The starting design is a nanobody modelled against large ribosomal subunit protein uL5 from a Planctomycetota bacterium.

Target: MTTATLQKSIKELYNEQLPEVLKKHGITNKLAGPRIEKICLSMGVGRAIADGQILNVVSEHLTLLAGQKAAVTKAKKAVANFRSRIGVKIGARVTLRGERMWSFLDRLIHLAIPRIKDFRGVSPKGFDAQGNYNLGLREQALFHEIQLEKLEHNQGLNITVVIANSNEAISFDLLKALHMPFRDTAAAK

Starting design: QVQLAETGGGLVQPGGARTLSCAASESLSDINTMGWYRQAPGKPRELVAEIVGRGFPNYGDSLKGRFTISRDNAANTVNLQMNNLAPEDTALYYCNAKVYRSDLRILYWGQGTQVTVSS

The predicted pose of the binder on its target:
């Protein structure tokens, strides 16, 4: 009656759906078409709380999400109103490529997004002119890798999906073909 | 293990309407995404509509707002309202549930229910 299979990975779905996206946009040369190149993750801490212990926790959480060690980010300019100085550690970042990129995208679309409280769809306006997509999540605890009780402060997670050889329209269609749940004012419920 | 039961298929005239229903054997709160795919003869299976999480609908590109998916928590069902049906909508419609438990991403499929739009 009901059958069960393992879900196609986002990478497999991408490979299946890319030809239809190319056809829709009149792209005949596959090498000139869009390609998901990398995913950049970053987490910042508030300047008033950017001390070594909190930063280590943020860096550790980002490393767990990525499956590779995150790089600490540092302030490039002194900030008025704070005791921060040039070179003060203010967050962490990591760039995912290859299989780690695809694994993260799988977890983002299928695990994390469905768990967002009061989810209303991801913004279709998060694209830049080059077709890269930026998404902010308020809670990194949406991913199973992070223990809910370990962090006193929720830190925002910025996610940038870098798509080469693309533009806003092409990247939107590509991510929608991967079941990214974009909101639309007419479809919002 | 999730069991899915589809109802509501059948023959319909062009311009007509039909509601498909899918009942799940487990609470919808334990299912990450649930919805409908369809497969016309000679074509690949395609997404029609799905409910992401607790209620956000995500629609396939080809539907242009003619179809509406909704979740009925009391009946433990996901319903697809199809309006202004055309012969191109003739297909086998499958209920689908995506379950993400531990390291497993399991995709459950119903038997499918046929919708035929005849001229």
């Amino acid at each position: 009656m009901t059958t069960a299979t393992l879900q196609k990975s986002i990478k497999e779905l991408y490979n299946e759906q890319l030809p239809e996206v190319l056809k829709k946009h009149g792209i005949t040369n596959k090498l000139a078409g869009p390609r998901i190149e990398k995913i950049c993750l970053s987490m910042g801490v508030g300047r008033a709380i950017a001390d070594g212990q909190i930063l280590n926790v943020v860096s550790e959480h980002l490393t767990l999400l990525a499956g590779q060690k995150a790089a600490v980010t540092k302030a490039k300019k002194a900030v008025a109103n704070f005791r921060s100085r040039i070179g003060v550690k203010i967050g962490a970042r990591v760039t995912l490529r290859g299989e780690r990129m695809w694994s993260f995208l799988d977890r983002l679309i299928h695990l994390a997004i469905p768990r967002i409280k009061d989810f209303r769809g991801v913004s279709p306006k998060g694209f830049d002119a080059q077709g890269n997509y930026n998404l902010g999540l308020r809670e990194q605890a949406l991913f199973h890798e992070i223990q809910l009780e370990k962090l006193e402060h929720n830190q925002g997670l910025n996610i940038t999906v870098v798509i080469a050889n693309s533009n806003e329209a092409i990247s939107f269609d590509l991510l929608k073909a991967l079941h990214m749940p974009f909101r639309d004012t007419a479809a919002a419920k | 293990q999730v069991q899915l039961a589809e109802t509501g298929g059948g023959l319909v005239q062009p311009g007509g309407a039909r509601t498909l229903s899918c009942a799940a054997s487990e609470s919808l709160s334990d299912i990450n995404t649930m919805g409908w795919y369809r497969q016309a003869p000679g074509k690949p299976r395609e997404l029609v509509a799905e409910i992401v999480g607790r209620g956000f609908p995500n629609y396939g590109d080809s539907l242009k707002g003619r179809f509406t998916i909704s979740r009925d928590n009391a009946a433990n069902t996901v319903n697809l309202q199809m309006n202004n049906l055309a012969p191109e909508d003739t297909a086998l419609y499958y209920c689908n549930a995506k379950v993400y438990r531990s390291d497993l991403r399991i995709l459950y499929w119903g038997q499918g229910t046929q919708v035929t739009v005849s001229s």

Numbering is sequential along each chain, not by an antibody scheme. The binder's CDR3 and the framework after it pair backbone to backbone with the target's N-terminal stretch, at Thr3, Thr5 and Gln7. CDR3 also meets the target helix bearing Asp106, His110 and Leu111, while CDR2 rests on target Pro114 and the loops around Phe119 and Pro181.

All structures here are computed, and every verdict on binding is a prediction from a modelled interface, not a measurement. Each variant adds two binder mutations to the parent sequence, the best design so far, so neither mutation can be judged alone.

Problem: Tryptophan goes in place of Asn58, which hydrogen-bonds to target Lys176 and lies against Pro181. Tyrosine replaces Lys98, which hydrogen-bonds to target His179. How does the variant compare?

Solution: It ranks far lower, and the starting design stays the parent. No reliable complex emerges, so there are no new contacts to read. Large rings may fit poorly where slimmer polar side chains sat.

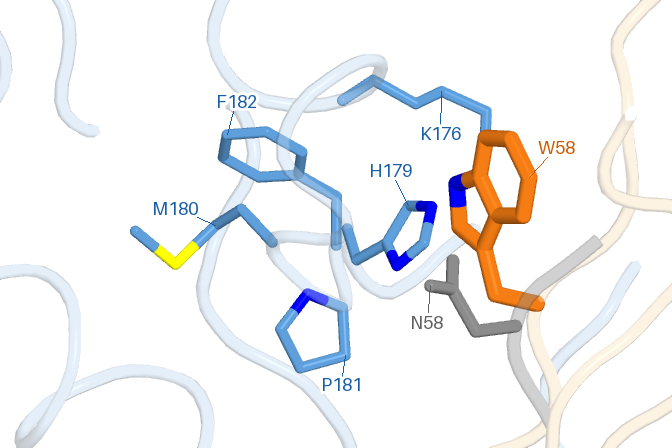
Tryptophan in place of Asn58 (old side chain gray, new orange), overlaid on the parent's pose near target Lys176, His179 and Pro181 (blue). Dashes in these pictures mark polar contacts in a single prediction; the discussion ignores those that don't recur across predictions.

Problem: What if arginine goes in place of that same Asn58, and glutamine in place of Leu107, which pairs its backbone with target Thr5 and leans on Gln7?

Solution: The variant is superior by the score and becomes the parent. Arg58 lies against target His179, Gln107 keeps the leucine's contacts, and binder Lys98, Arg105 and Ile106 gain contacts with Gln7. A snugger fit around that target glutamine may explain the gain.

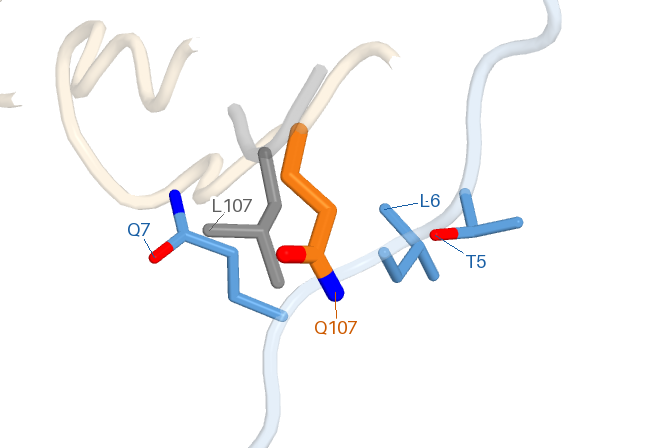
Glutamine in place of Leu107, beside target Thr5, Leu6 and Gln7.

Problem: Histidine goes in place of Arg54, which grazes target Pro114, and valine in place of Ile106, whose backbone hydrogen-bonds to target Gln7. What follows?

Solution: The calculation disfavors the pair, and the parent stands. His54 only brushes the target, as does Val106, which lacks the bond to Gln7. Binder Tyr100 also loses its hydrogen bonds to target Gln7 and His110, suggesting that CDR3 sits less securely.

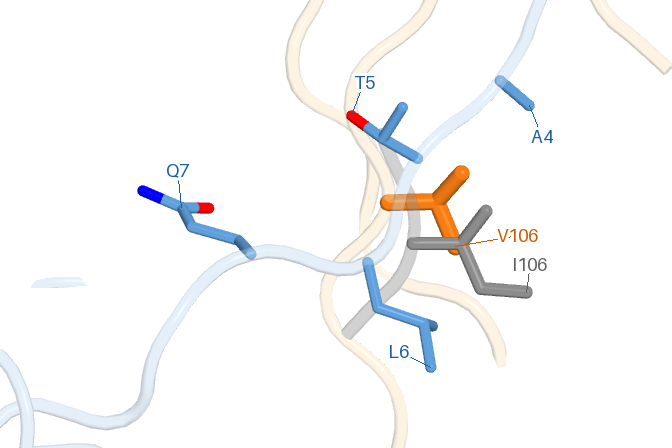
Valine in place of Ile106, with target Ala4 through Gln7.

Problem: Phe56 nestles against target Phe119, Arg120, Gly121 and Pro181, and Gln107 pairs with target Thr5. How do asparagine in place of Phe56 and aspartate in place of Gln107 fare?

Solution: They rank far lower, with no dependable pose, and are dropped. Asparagine probably cannot cover the largely nonpolar patch as a ring does, and a charge beside the paired strand may add to the cost.

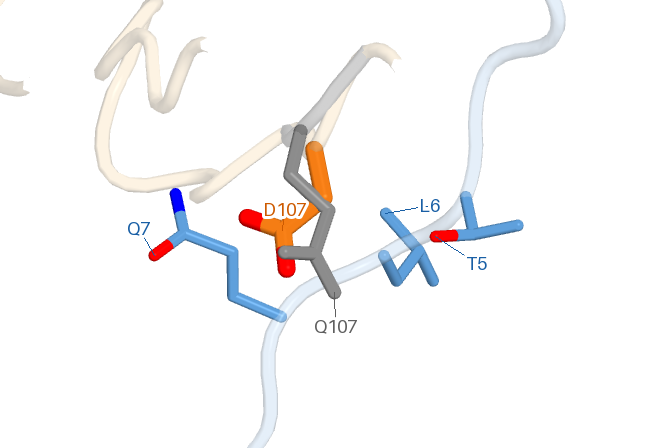
Aspartate in place of Gln107, overlaid on the parent's pose by target Thr5, Leu6 and Gln7.

Problem: Lys98 and Gln107 both lie against target Gln7. What comes of arginine in place of Lys98 and valine in place of Gln107?

Solution: The variant is inferior by the score and is set aside. Val107 keeps the pairing and packing, but Arg98 makes only glancing contact with target Gln7 and His179, and binder Ile106 loses its bond to Gln7. Preserving the positive charge is apparently not enough to preserve the fit.

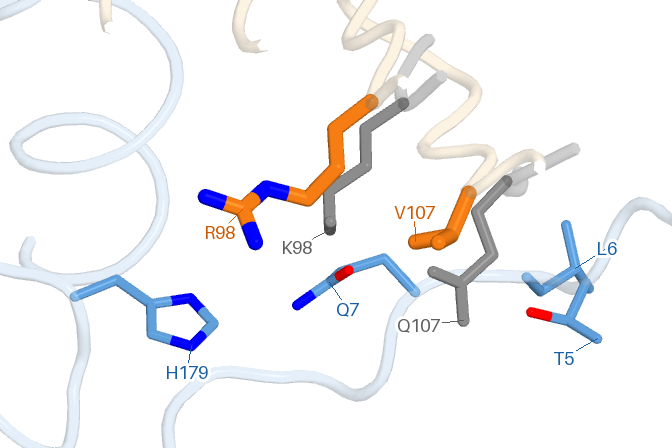
Valine in place of Gln107 and arginine in place of Lys98, with target Thr5, Gln7 and His179.

Problem: Valine goes in place of Gly53, which skims target Pro114. Aspartate goes in place of Tyr100, which hydrogen-bonds to target Gln7 and His110 and rests on Leu111. Where does this variant rank?

Solution: It ranks far below the parent, which is kept, and no credible complex forms in the model. Aspartate likely trades a broad ring contact for a charge beside a leucine, while valine may crowd a spot suited to glycine.

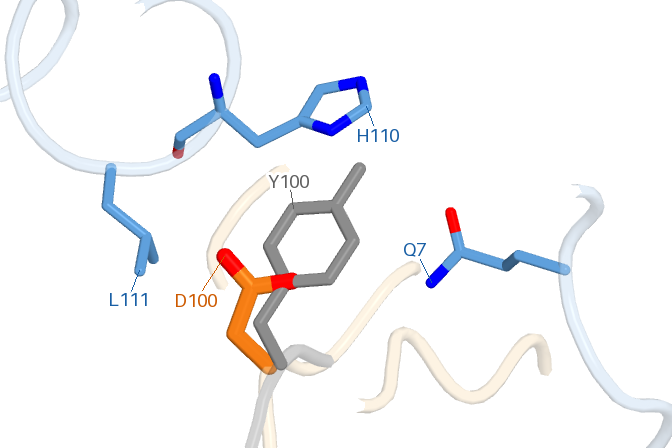
Aspartate in place of Tyr100, overlaid on the parent's pose near target Gln7, His110 and Leu111.

Problem: Gly55 has no consistent target contact, while Phe56 covers the patch formed by target Phe119 and Pro181. What do phenylalanine in place of Gly55 and tyrosine in place of Phe56 do?

Solution: The calculation favors them, and both are carried forward. Phe55 settles against target Asp118 and Arg120. Tyr56 keeps the old ring's contacts and adds target Phe182, hydrogen-bonding to its backbone. The extra covered surface and the new bond plausibly outweigh a lost salt bridge between binder Asp61 and target Lys176.

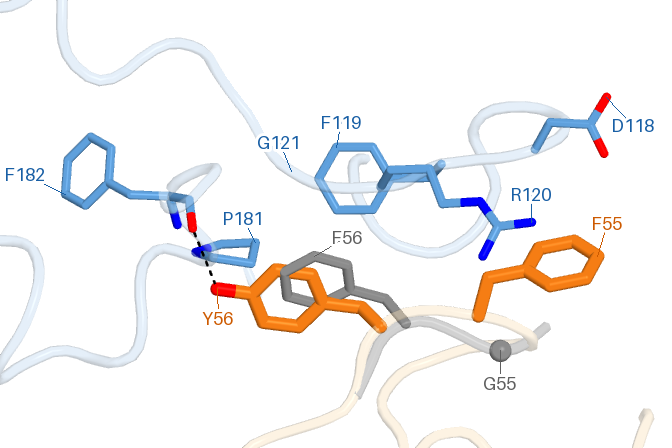
Phenylalanine in place of Gly55 and tyrosine in place of Phe56, with target Asp118 through Gly121, Pro181 and Phe182.

Problem: Tyrosine goes in place of Gln107, which now holds target Thr5 through backbone pairing and a further hydrogen bond. Isoleucine replaces Tyr108, which lies over target Thr2 and Ala4. How does the design respond?

Solution: It is far inferior by the score, with no trustworthy pose, and the parent remains. Moving the ring one place along a strand points it to the opposite face, which may crowd one side and uncover the other.

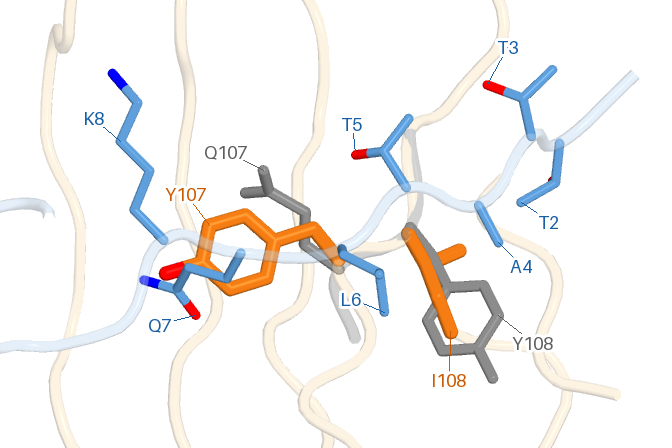
Tyrosine in place of Gln107 and isoleucine in place of Tyr108, overlaid on the parent's pose along target Thr2 through Lys8.

Problem: Arg105 pairs its backbone with target Gln7, touches Ser9 and forms a salt bridge with target Asp106. What happens with lysine in place of Arg105 and histidine in place of Gln107, the partner of target Thr5?

Solution: The variant is strongly disfavored and discarded, with no convincing placement on the target. Lysine keeps the charge but lacks arginine's flat, multiply bonding tip, and histidine is stiffer than glutamine. Either difference could matter.

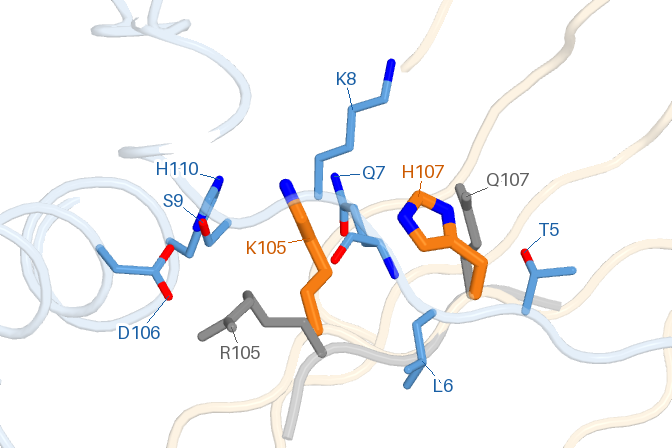
Lysine in place of Arg105 and histidine in place of Gln107, overlaid on the parent's pose near target Thr5, Gln7 and Asp106.

Problem: Tyr59 makes no regular target contact, and Ile106 now only grazes target Ala4, Thr5 and Leu6. How do phenylalanine in place of Tyr59 and asparagine in place of Ile106 compare?

Solution: They rank far lower, give no reliable pose and are not kept. Such light contacts do not explain the drop, though isoleucine suits a strand better than asparagine and may help hold CDR3 in shape.

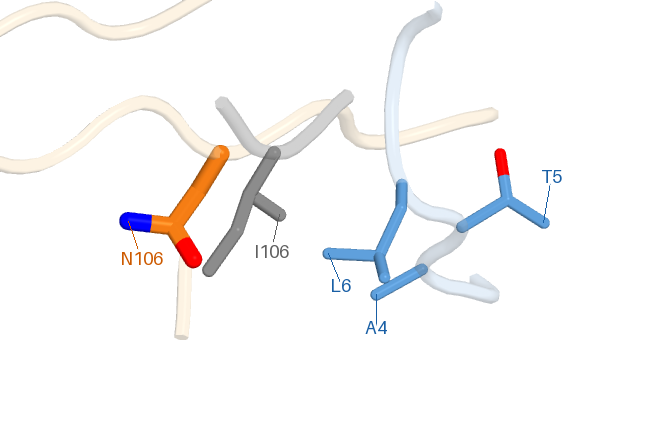
Asparagine in place of Ile106, overlaid on the parent's pose beside target Ala4, Thr5 and Leu6.

Problem: Neither Pro57 nor Leu104 touches the target consistently. What results from leucine in place of Pro57 and methionine in place of Leu104?

Solution: This variant ranks higher and becomes the parent. Leu57 still has no lasting contact, and Met104 just brushes target Leu6. Binder Tyr100 leaves target Gln7 for Arg107, while binder Arg105 gains target His110 and another bond to the Gln7 backbone. The benefit seems indirect, perhaps from the loops settling differently.

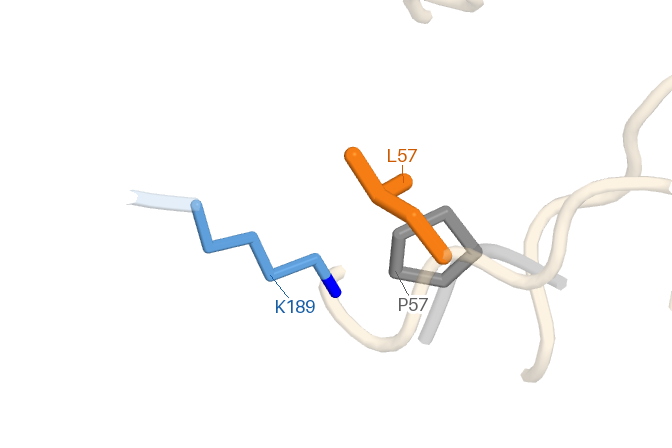
Leucine in place of Pro57, with target Lys189.

Problem: Methionine goes in place of Asn32, which rests on target Pro114, and threonine in place of Tyr108, which covers target Thr2 and Ala4. What is the effect?

Solution: The result is inferior by the score, so the parent stays. Met32 adds target Leu111 and Arg115, but Thr108 loses Ala4, and binder Ile106, Gln107 and Trp109 each lose a hydrogen bond to the target's N-terminal stretch. Loosening there likely costs more than the helix contacts return.

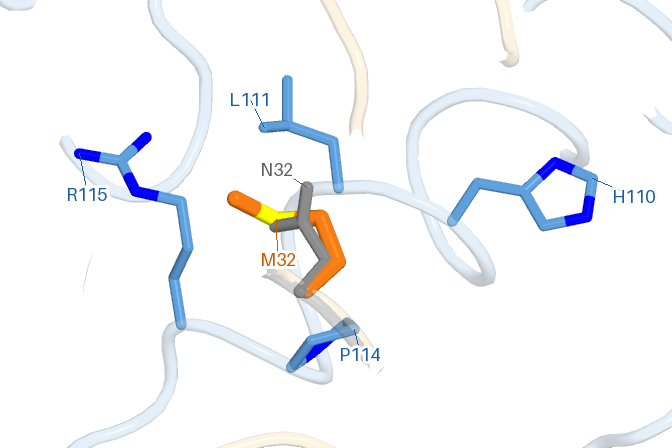
Methionine in place of Asn32, with target His110, Leu111, Pro114 and Arg115.

Problem: Tyr100 spans target Arg107, His110 and Leu111, and Tyr108 still covers target Thr2 and Ala4. What about serine in place of Tyr100 and phenylalanine in place of Tyr108?

Solution: The pair ranks lower and is left behind. Phe108 keeps both contacts, whereas Ser100 retains only target Leu111. Reduced coverage of the helix is the likelier cause, though the missing hydroxyl at 108 could contribute.

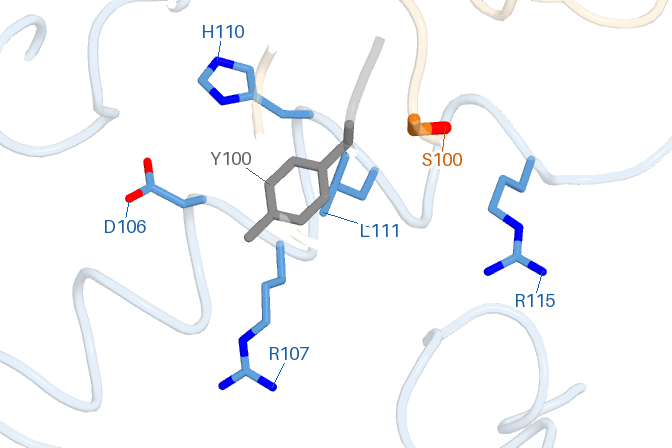
Serine in place of Tyr100, with target Arg107, His110 and Leu111.

Problem: Isoleucine goes in place of Val52, which sits against target Pro114, and glycine in place of Tyr108, over target Thr2 and Ala4. How is this received?

Solution: The calculation heavily disfavors it and finds no settled pose, so the parent is unchanged. Glycine removes the ring and makes the backbone more flexible, which probably undermines strand pairing. The isoleucine's share is unknown.

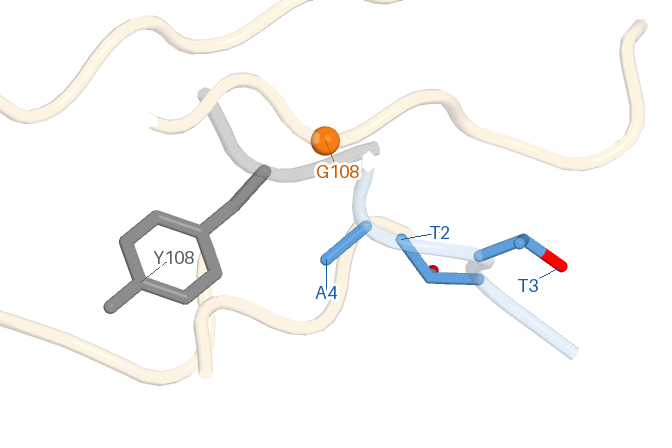
Glycine in place of Tyr108, overlaid on the parent's pose by target Thr2, Thr3 and Ala4.

Problem: Tyr56 bridges the target's Phe119 and Phe182 loops, and Gln107 bonds to target Thr5. What do methionine in place of Tyr56 and serine in place of Gln107 bring?

Solution: The variant is far inferior by the score and is not adopted. Met56 touches only target Phe119 and Pro181, losing the bond to Phe182. Ser107 keeps the backbone pairing but swaps its other hydrogen bond from Thr5 to Gln7, while binder Arg105 and Ile106 each lose one to Gln7. A nonpolar chain seems a poor substitute for the ring, although the strand is disturbed too.

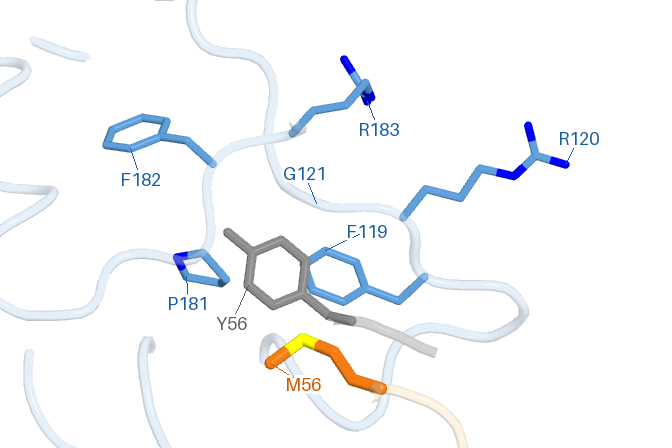
Methionine in place of Tyr56, with target Phe119 through Gly121 and Pro181 through Arg183.

Problem: Serine goes in place of Gly53, which skims target Pro114, and also in place of Arg105, which reaches target Gln7, Ser9, Asp106 and His110. How does it turn out?

Solution: It ranks far lower, and the parent holds. Ser53 makes only faint contacts. Ser105 still bonds to target Gln7 but loses the other three partners, including the salt bridge. It appears too short to tie the N-terminal stretch to the helix.

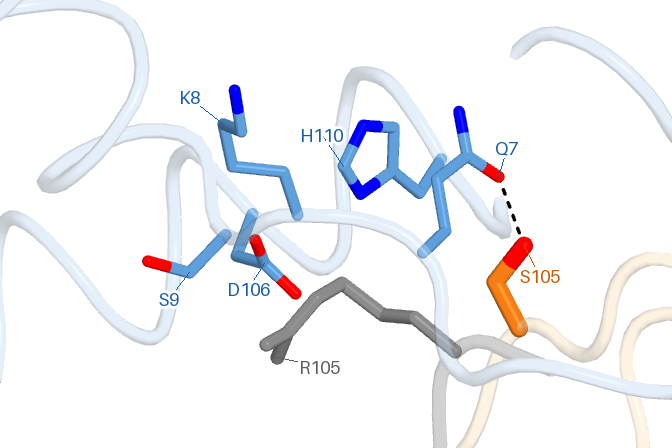
Serine in place of Arg105, with target Gln7, Ser9, Asp106 and His110.

Problem: Proline returns in place of Leu57, which has no lasting target contact, and tyrosine goes in place of Arg105, the salt-bridge partner of target Asp106. What is the verdict?

Solution: The variant is strongly disfavored, lacks a dependable pose and is dropped. Earlier parents docked with Pro57, so suspicion falls mainly on tyrosine, which offers bulk but no positive charge.

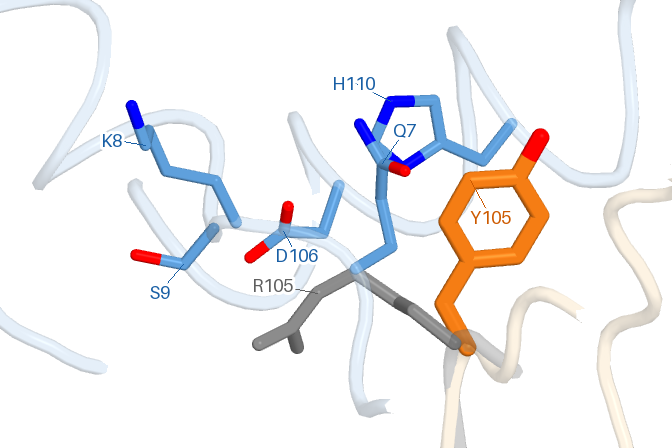
Tyrosine in place of Arg105, overlaid on the parent's pose near target Gln7, Ser9, Asp106 and His110.

The best design overall carries Phe55, Tyr56, Leu57, Arg58, Met104 and Gln107. It ranks far higher than the starting design, and its interface is predicted with confidence.

Final design: QVQLAETGGGLVQPGGARTLSCAASESLSDINTMGWYRQAPGKPRELVAEIVGRFYLRYGDSLKGRFTISRDNAANTVNLQMNNLAPEDTALYYCNAKVYRSDMRIQYWGQGTQVTVSS

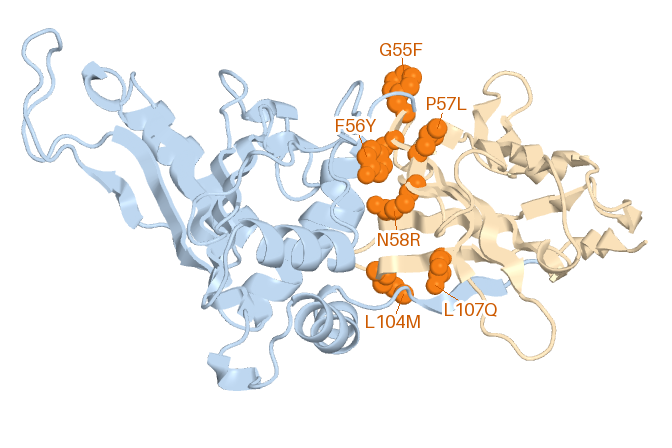
The final complex, with the target pale blue, the binder pale orange and the side chains that differ from the start as orange spheres.

The predictions favor a binder that pairs as a strand with target Thr3 through Gln7, using Ile106 to support the backbone, glutamine at 107 to bond with Thr5, and tyrosine at 108 to cover Thr2 and Ala4. They favor arginine at binder 105 for reaching target Asp106, tyrosine at 100 across the helix, and lysine at 98 beside target Gln7. In CDR2 they favor rings at 55 and 56, with the tyrosine bonding to the target's Phe182 backbone, and arginine at 58 near target His179. Leu57 and Met104 may help indirectly.

Within the limits of paired mutations, the predictions argue against shrinking binder 56, 100, 105 or 108, placing aspartate at 100 or 107, adding rings at 98 or 107, and giving Gly53 a side chain. Even conservative swaps in CDR3 call for caution, since its modelled contacts with the target's N-terminal stretch are easily lost.